# Reading a minibinder interface, mutation by mutation

The surface our binder covers is a long helical stretch of an H-T-H (helix-turn-helix) containing protein from Campylobacterales, possibly one domain of it. Hydrophobic side chains alternate there with polar and charged ones, including many glutamates. The 84-residue binder lays helices 1 and 3 along it, with a small contribution from helix 2.

Target sequence: MKQKRTKRDMAYYLDIDVSTLYNWRKYKPNLYRIVMLGFKFDEVIETQKRLSDELEGTEQEIRQEIEEYGCKKEV

Starting binder: SEREREIRREIKKLAIKHKSESKKIAKLGKKQGSPRNLKIAKLSAKGADLAVDIANDVDNGESLEVLLAKILAAIKLQKEVLSQ

This is the structural model for those sequences.
């Protein structure tokens, strides 16, 4: 299930009221942009952590396949 | 073997996912522009290039030993990205 961080979630993380975040969007757009890029960056890093786990799983499958070949090769 | 063919398909699928995600990180890191995020962007660009190499190696029929070595290099780069 896909879960997207809401503006309330972001405000909670930043320890501010959600109204402060909306105020930044309207009156401090450069600050708002930087904050939103930070949250987007964190989202993409979380995806990369999951892909890293998949790479490690695939590494183990490859090692197992190579080991099984090697064991069968000589006797 | 059928298992080896499955592993090769999975490697290519993961390589394509890694290329896509590494390019996103590289773009976002450059936009954010801090020294930390610029470093992450450089590492992720290298990760995307390595992912392309892995996918090409699968298409070219490279040995599992060659693919493993490149997968280990990809894991090392990913750990470096995540440690920033």
């Amino acid at each position: 299930m896909k879960q997207k961080r809401t503006k309330r979630d972001m405000a909670y993380y930043l320890d501010i009221d959600v109204s402060t975040l909306y105020n930044w969007r309207k009156y401090k757009p450069n600050l708002y942009r930087i904050v939103m890029l930070g949250f987007k960056f964190d989202e993409v890093i979380e995806t990369q952590k999951r892909l890293s786990d998949e790479l490690e799983g695939t590494e183990q499958e490859i090692r197992q396949e190579i080991e099984e070949y090697g064991c069968k090769k000589e006797v | 073997s059928e298992r080896e063919r499955e592993i090769r398909r999975e490697i290519k699928k993961l390589a394509i996912k890694h290329k896509s995600e590494s390019k996103k990180i590289a773009k976002l890191g450059k936009k954010q522009g801090s020294p930390r995020n610029l470093k992450i962007a450089k590492l992720s660009a290298k990760g995307a290039d390595l992912a392309v190499d892995i996918a090409n190696d699968v298409d070219n029929g490279e040995s599992l030993e060659v693919l493993l070595a490149k997968i280990l290099a990809a894991i090392k780069l990913q750990k470096e990205v995540l440690s920033q």

All structures and outcomes here come from computation, and none is confirmed by experiment. Each step mutates the baseline, the best binder so far.

## 1. E21I and Q78S

Predicted affinity increases over the starting design with E21I and Q78S. On helix 1, E21 lies against target T47 and L51, while I21 packs on V44 and T47, plausibly a better match for this largely nonpolar patch. On helix 3, the smaller S78 keeps the hydrogen bond to target Q48 but gives up packing on Q48 and S52. The pair enters the baseline, with the credit unresolved.

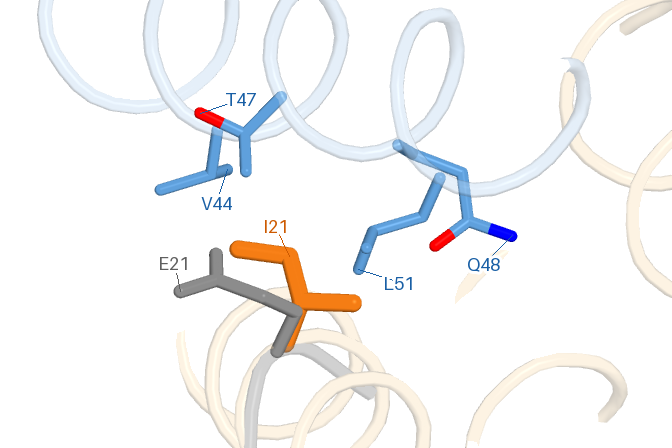
E21I near target V44, T47, Q48 and L51, with the old side chain gray, the new one orange and target residues blue. The close-ups each come from a single predicted structure, whose polar contacts are dashed; the discussion ignores those that don't recur across predictions.

## 2. G29A, N37D, L64P and S78M

For predicted binding, G29A, N37D, L64P and S78M are inconsequential, and the baseline stays. The binder docks differently: A29 and D37 lose touch with target F41, and P64 leaves target E65 and I66 for N30. M78 trades its hydrogen bond for packing on target F41, V44 and I45, which may offset the losses.

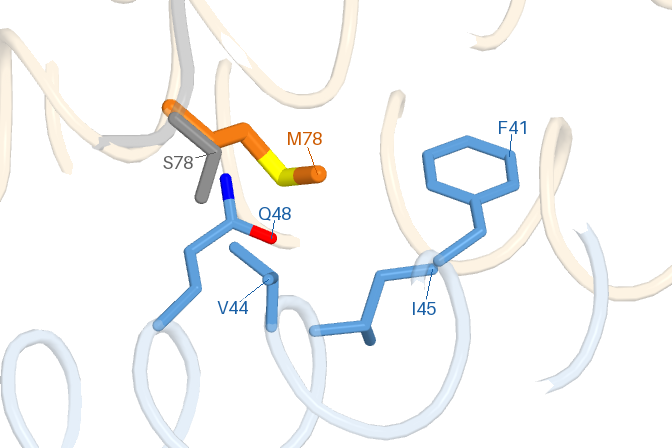
S78M with target F41, V44, I45 and Q48, the old binder overlaid on the new pose.

## 3. E4N, G29Y, K31I and L64V

E4N, G29Y, K31I and L64V leave the modelled hold looser, so they are dropped. N4 removes a negative charge near target E65, but the pose shifts. Y29 meets target L55, V64 moves to N30, and position 31 loses L37. Unchanged binder residues L14 and I25 lose packing on target L55 and F41, respectively, a possible source of the decline.

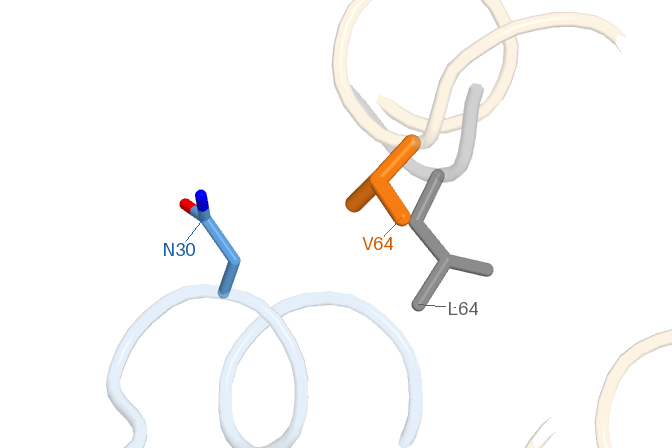
L64V with target N30, the old binder overlaid on the new pose.

## 4. L28E and K79T

Expected affinity falls sharply after L28E and K79T, and neither is kept. Binder L28 covers target K40, F41 and V44; in the shifted pose, E28 lies on L55, near the like charge of E59. T79 loses the salt bridge to target E56. Both lost hydrophobic cover and poorer charge pairing may contribute.

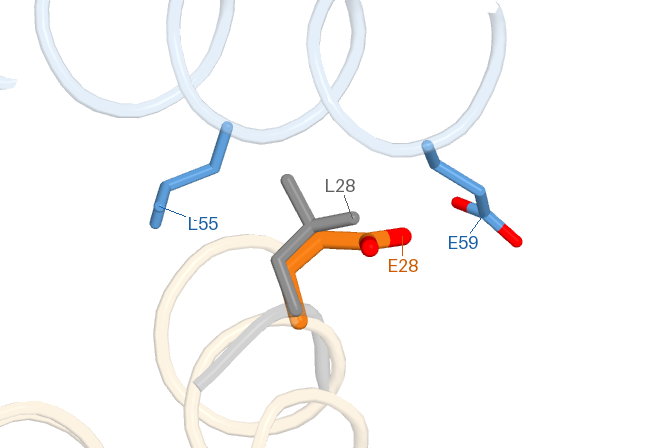
L28E with target L55 and E59, the old binder overlaid on the new pose.

## 5. I75H, S78T, V81W and L82S

I75H, S78T, V81W and L82S are predicted to be very harmful and are discarded. In the baseline, I75 rests on target L55, E56 and E59, S78 bonds to Q48, V81 grazes I45, and L82 contacts Q48 and K49. The mutant has no reliable placement, so its contacts cannot explain this helix 3 result.

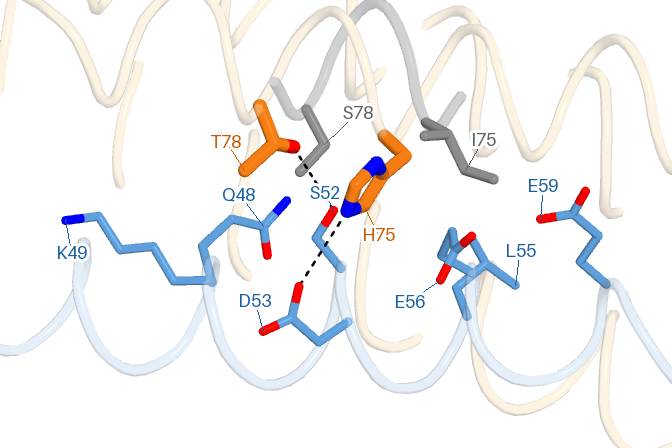
I75H and S78T with target Q48, S52, L55, E56 and E59.

## 6. I11V and K79R

With I11V and K79R, the computed hold is about as it was, and the baseline stands. Although both substitutions are conservative, the pose differs: position 11 goes from target I62 to I34, and position 79 leaves its E56 salt bridge for the positive K40. The contacts do not explain the tie.

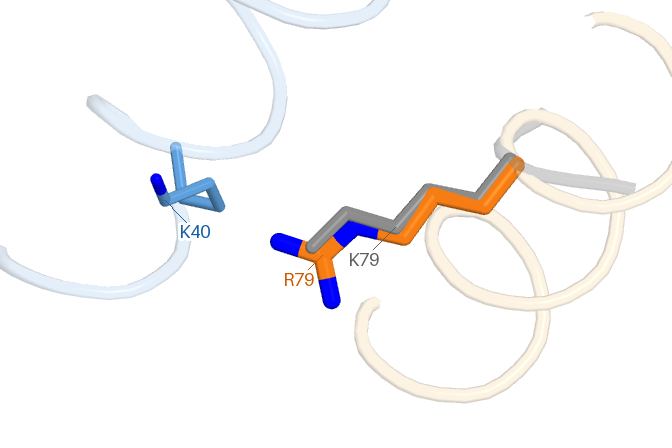
K79R with target K40, the old binder overlaid on the new pose.

## 7. E4S, L14N, L28V and K79P

Predicted affinity is maintained following E4S, L14N, L28V and K79P, which are not adopted. In another pose, S4 has no lasting contact, N14 exchanges target E54, L55 and T58 for K49, and V28 leaves the F41 patch for I62 and R63. P79 only brushes target L51. A similar outcome need not mean a similar interface.

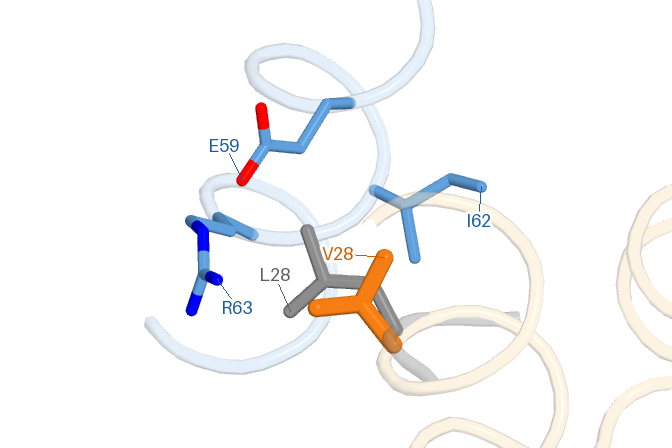
L28V with target E59, I62 and R63, the old binder overlaid on the new pose.

## 8. E65A

E65A makes no real difference to modelled binding and is set aside. Binder E65, on helix 3, packs against target I66, which the shorter alanine scarcely reaches. Since this mutation stands alone, we can infer that the glutamate adds little overall.

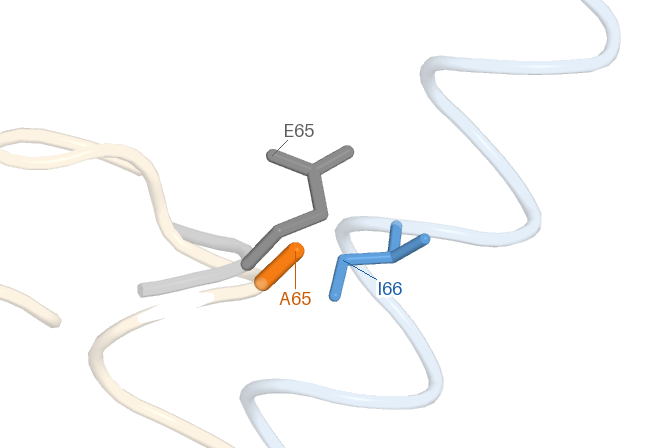
E65A beside target I66.

## 9. I25K and I75V

I25K and I75V loosen the predicted hold and are rejected. Binder I25 nestles among target F41, V44, I45 and Q48, a mostly hydrophobic site that probably suits lysine poorly. The binder relocates: K25 packs on target L55 and hydrogen-bonds to T58, while position 75 moves from around L55 to T47, Q48 and L51.

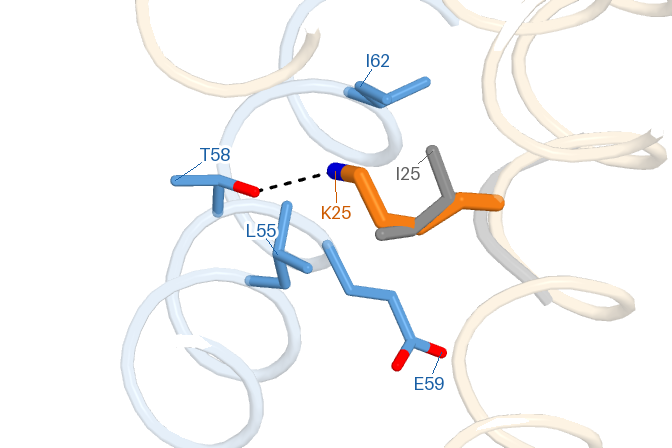
I25K with target L55, T58, E59 and I62, the old binder overlaid on the new pose.

## 10. S22H, L28F, N37M and L64I

Computed affinity decreases with S22H, L28F, N37M and L64I, leaving the baseline in place. H22 gains a hydrogen bond to target Q48, but in a different pose where F28 and M37 both leave F41. F28 settles on target L55, and I64 on N30 and I34. Hydrophobicity at position 28 does not by itself guarantee the original arrangement.

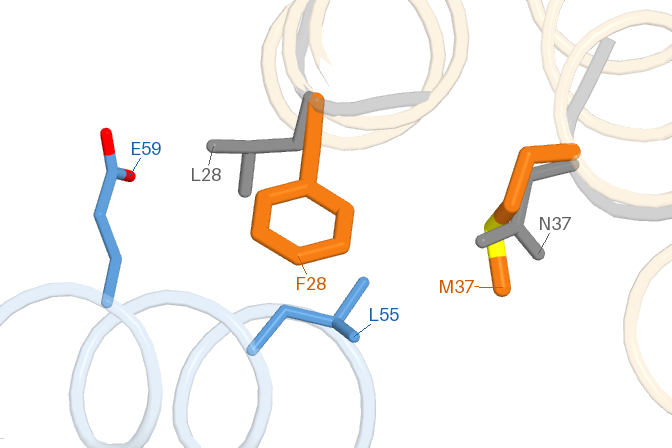
L28F and N37M with target L55 and E59, the old binder overlaid on the new pose.

## 11. Q32L

Q32L is beneficial for predicted binding and joins the baseline. On helix 1, Q32 only skims target L37 and F41, whereas leucine packs on both and on G38. Glycine has no side chain, which likely leaves room for leucine to cover this nonpolar spot. The gain belongs to this single mutation and comes despite binder K17 losing its salt bridge to target E54.

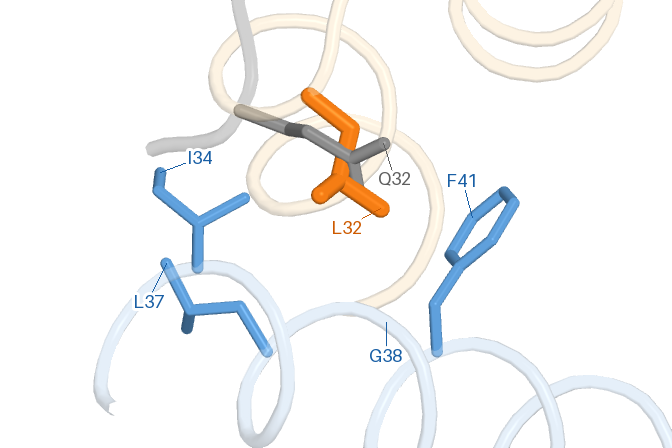
Q32L with target I34, L37, G38 and F41.

## 12. E10K, N37A, L72V and L82S

E10K, N37A, L72V and L82S tighten the modelled hold, and all are carried forward. E10 hardly reaches target T58; K10 packs on it and forms a salt bridge with E61, a sensible pairing on this acidic stretch. A37, V72 and S82 are smaller yet retain target F41, E59 and K49, respectively. Binder H18 and S22 also gain hydrogen bonds, to the target's S52 backbone and Q48. No one mutation can claim the improvement.

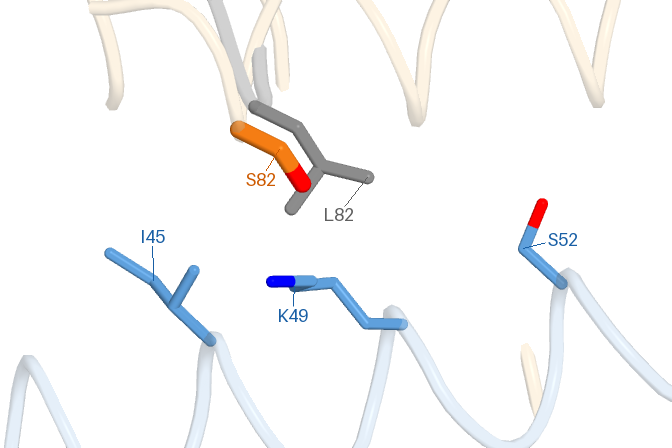
L82S with target I45, K49 and S52.

## 13. I7Y, L32W, S78H and K79I

Expected affinity drops steeply following I7Y, L32W, S78H and K79I, so the baseline remains. Y7 adds a hydrogen bond to target E65, but W32 exchanges F41 for I34. H78 replaces a hydrogen bond to target S52 with packing, and I79 forfeits the E56 salt bridge. These losses may outweigh what the larger rings add.

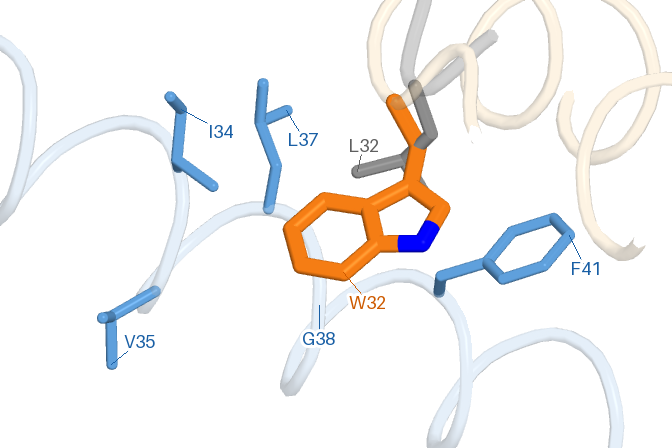
L32W with target I34, L37, G38 and F41.

## 14. G29A, A37N, L64P and S82V

G29A, A37N, L64P and S82V harm computed binding and are not retained. The binder adopts a different pose, with A29 and N37 away from target F41 and just brushing L55. P64 moves from target E65 and I66 to N30, and position 82 from K49 to T47. The cost may lie in the rearrangement as a whole.

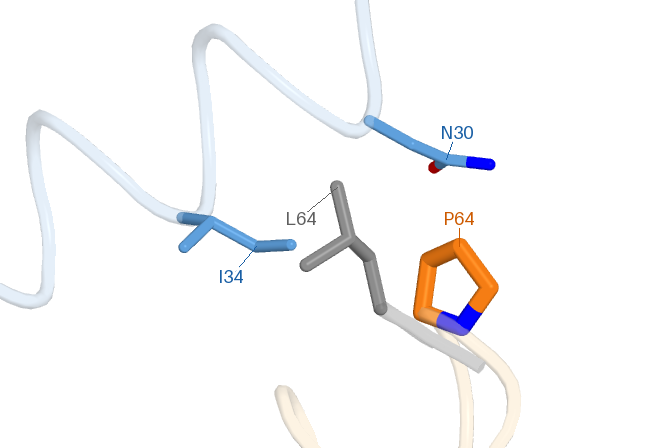
L64P with target N30 and I34, the old binder overlaid on the new pose.

## 15. L14M and A74V

L14M and A74V leave the predicted hold far looser and are abandoned. Both positions start near target L55. After a shift in pose, M14 lies on target G38, F41, D42 and I45, V74 meets F41, and binder I7 loses target E61 and E65. The contacts do not reveal why such mild substitutions move the binder.

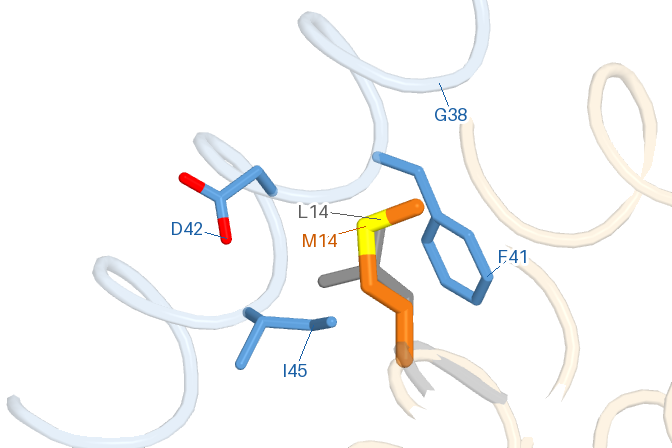
L14M with target G38, F41, D42 and I45, the old binder overlaid on the new pose.

## 16. R3K and L64I

Modelled affinity holds steady with R3K and L64I, and the baseline is unchanged. Position 3 gives up its salt bridge to target E65 in a different pose, where K3 bonds to the backbone of target L14 and D15 and packs on I16 and W24. I64 leaves target E65 and I66 for N30, L31 and I34. These new contacts may compensate.

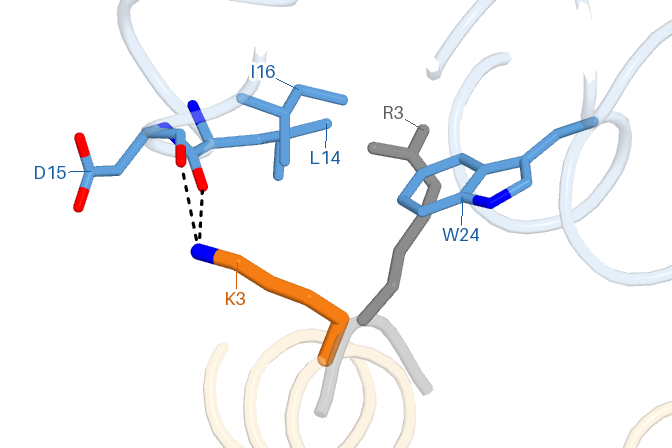
R3K with target L14, D15, I16 and W24, the old binder overlaid on the new pose.

## 17. H18I and E65V

H18I and E65V are predicted to be inconsequential and are not taken up. Binder H18 hydrogen-bonds to the backbone of target L51 and S52 and packs on both and on L55; I18 keeps only the L51 packing. V65 has little contact with target I66. Why these losses cost so little is unclear.

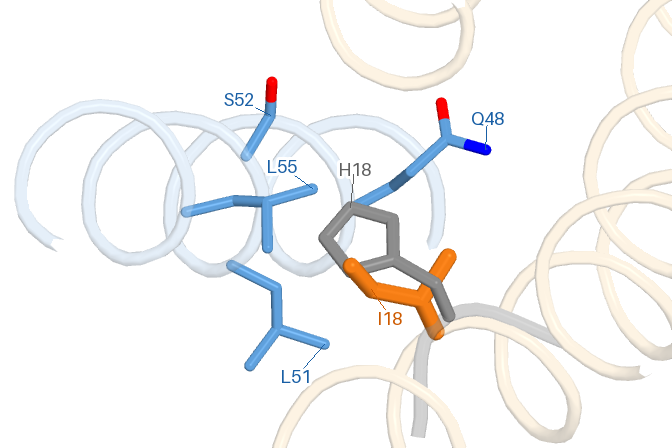
H18I with target Q48, L51, S52 and L55.

## What this target wants

The best design comes from step 12 and carries E10K, E21I, Q32L, N37A, L72V, Q78S and L82S. Its interface is confidently modelled, and it is predicted to bind far better than the start.

Final binder: SEREREIRRKIKKLAIKHKSISKKIAKLGKKLGSPRALKIAKLSAKGADLAVDIANDVDNGESLEVLLAKIVAAIKLSKEVSSQ

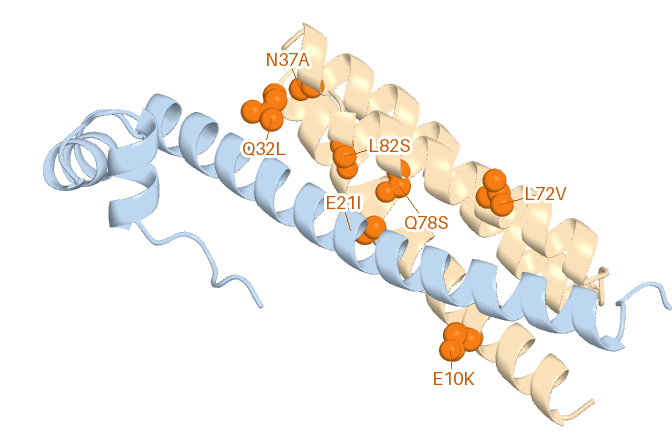
The final complex, with the target pale blue, the binder pale orange and side chains that differ from the start as orange spheres.

The predictions favor aliphatic side chains at binder positions 21, 25, 28 and 32, covering the target from L37 through F41 and V44 to L51. Leucine at 32 has the most direct support. Binder L14 and I75 continue the cover at target L55, and I11, L64 and L68 extend it over I62 and I66.

Around this core, the favored design pairs binder R3, K10 and K79 with target E65, E61 and E56, and places small hydrogen-bonding serines at 22 and 78 against target Q48 and S52. Binder positions 18 and 65 appear tolerant.

The predictions argue against charges at 25 or 28 and large aromatics at 28 or 32, and every variant altering L14 or L64 changes pose without a gain. These warnings all come from combined mutations, so they remain inferences about the individual positions.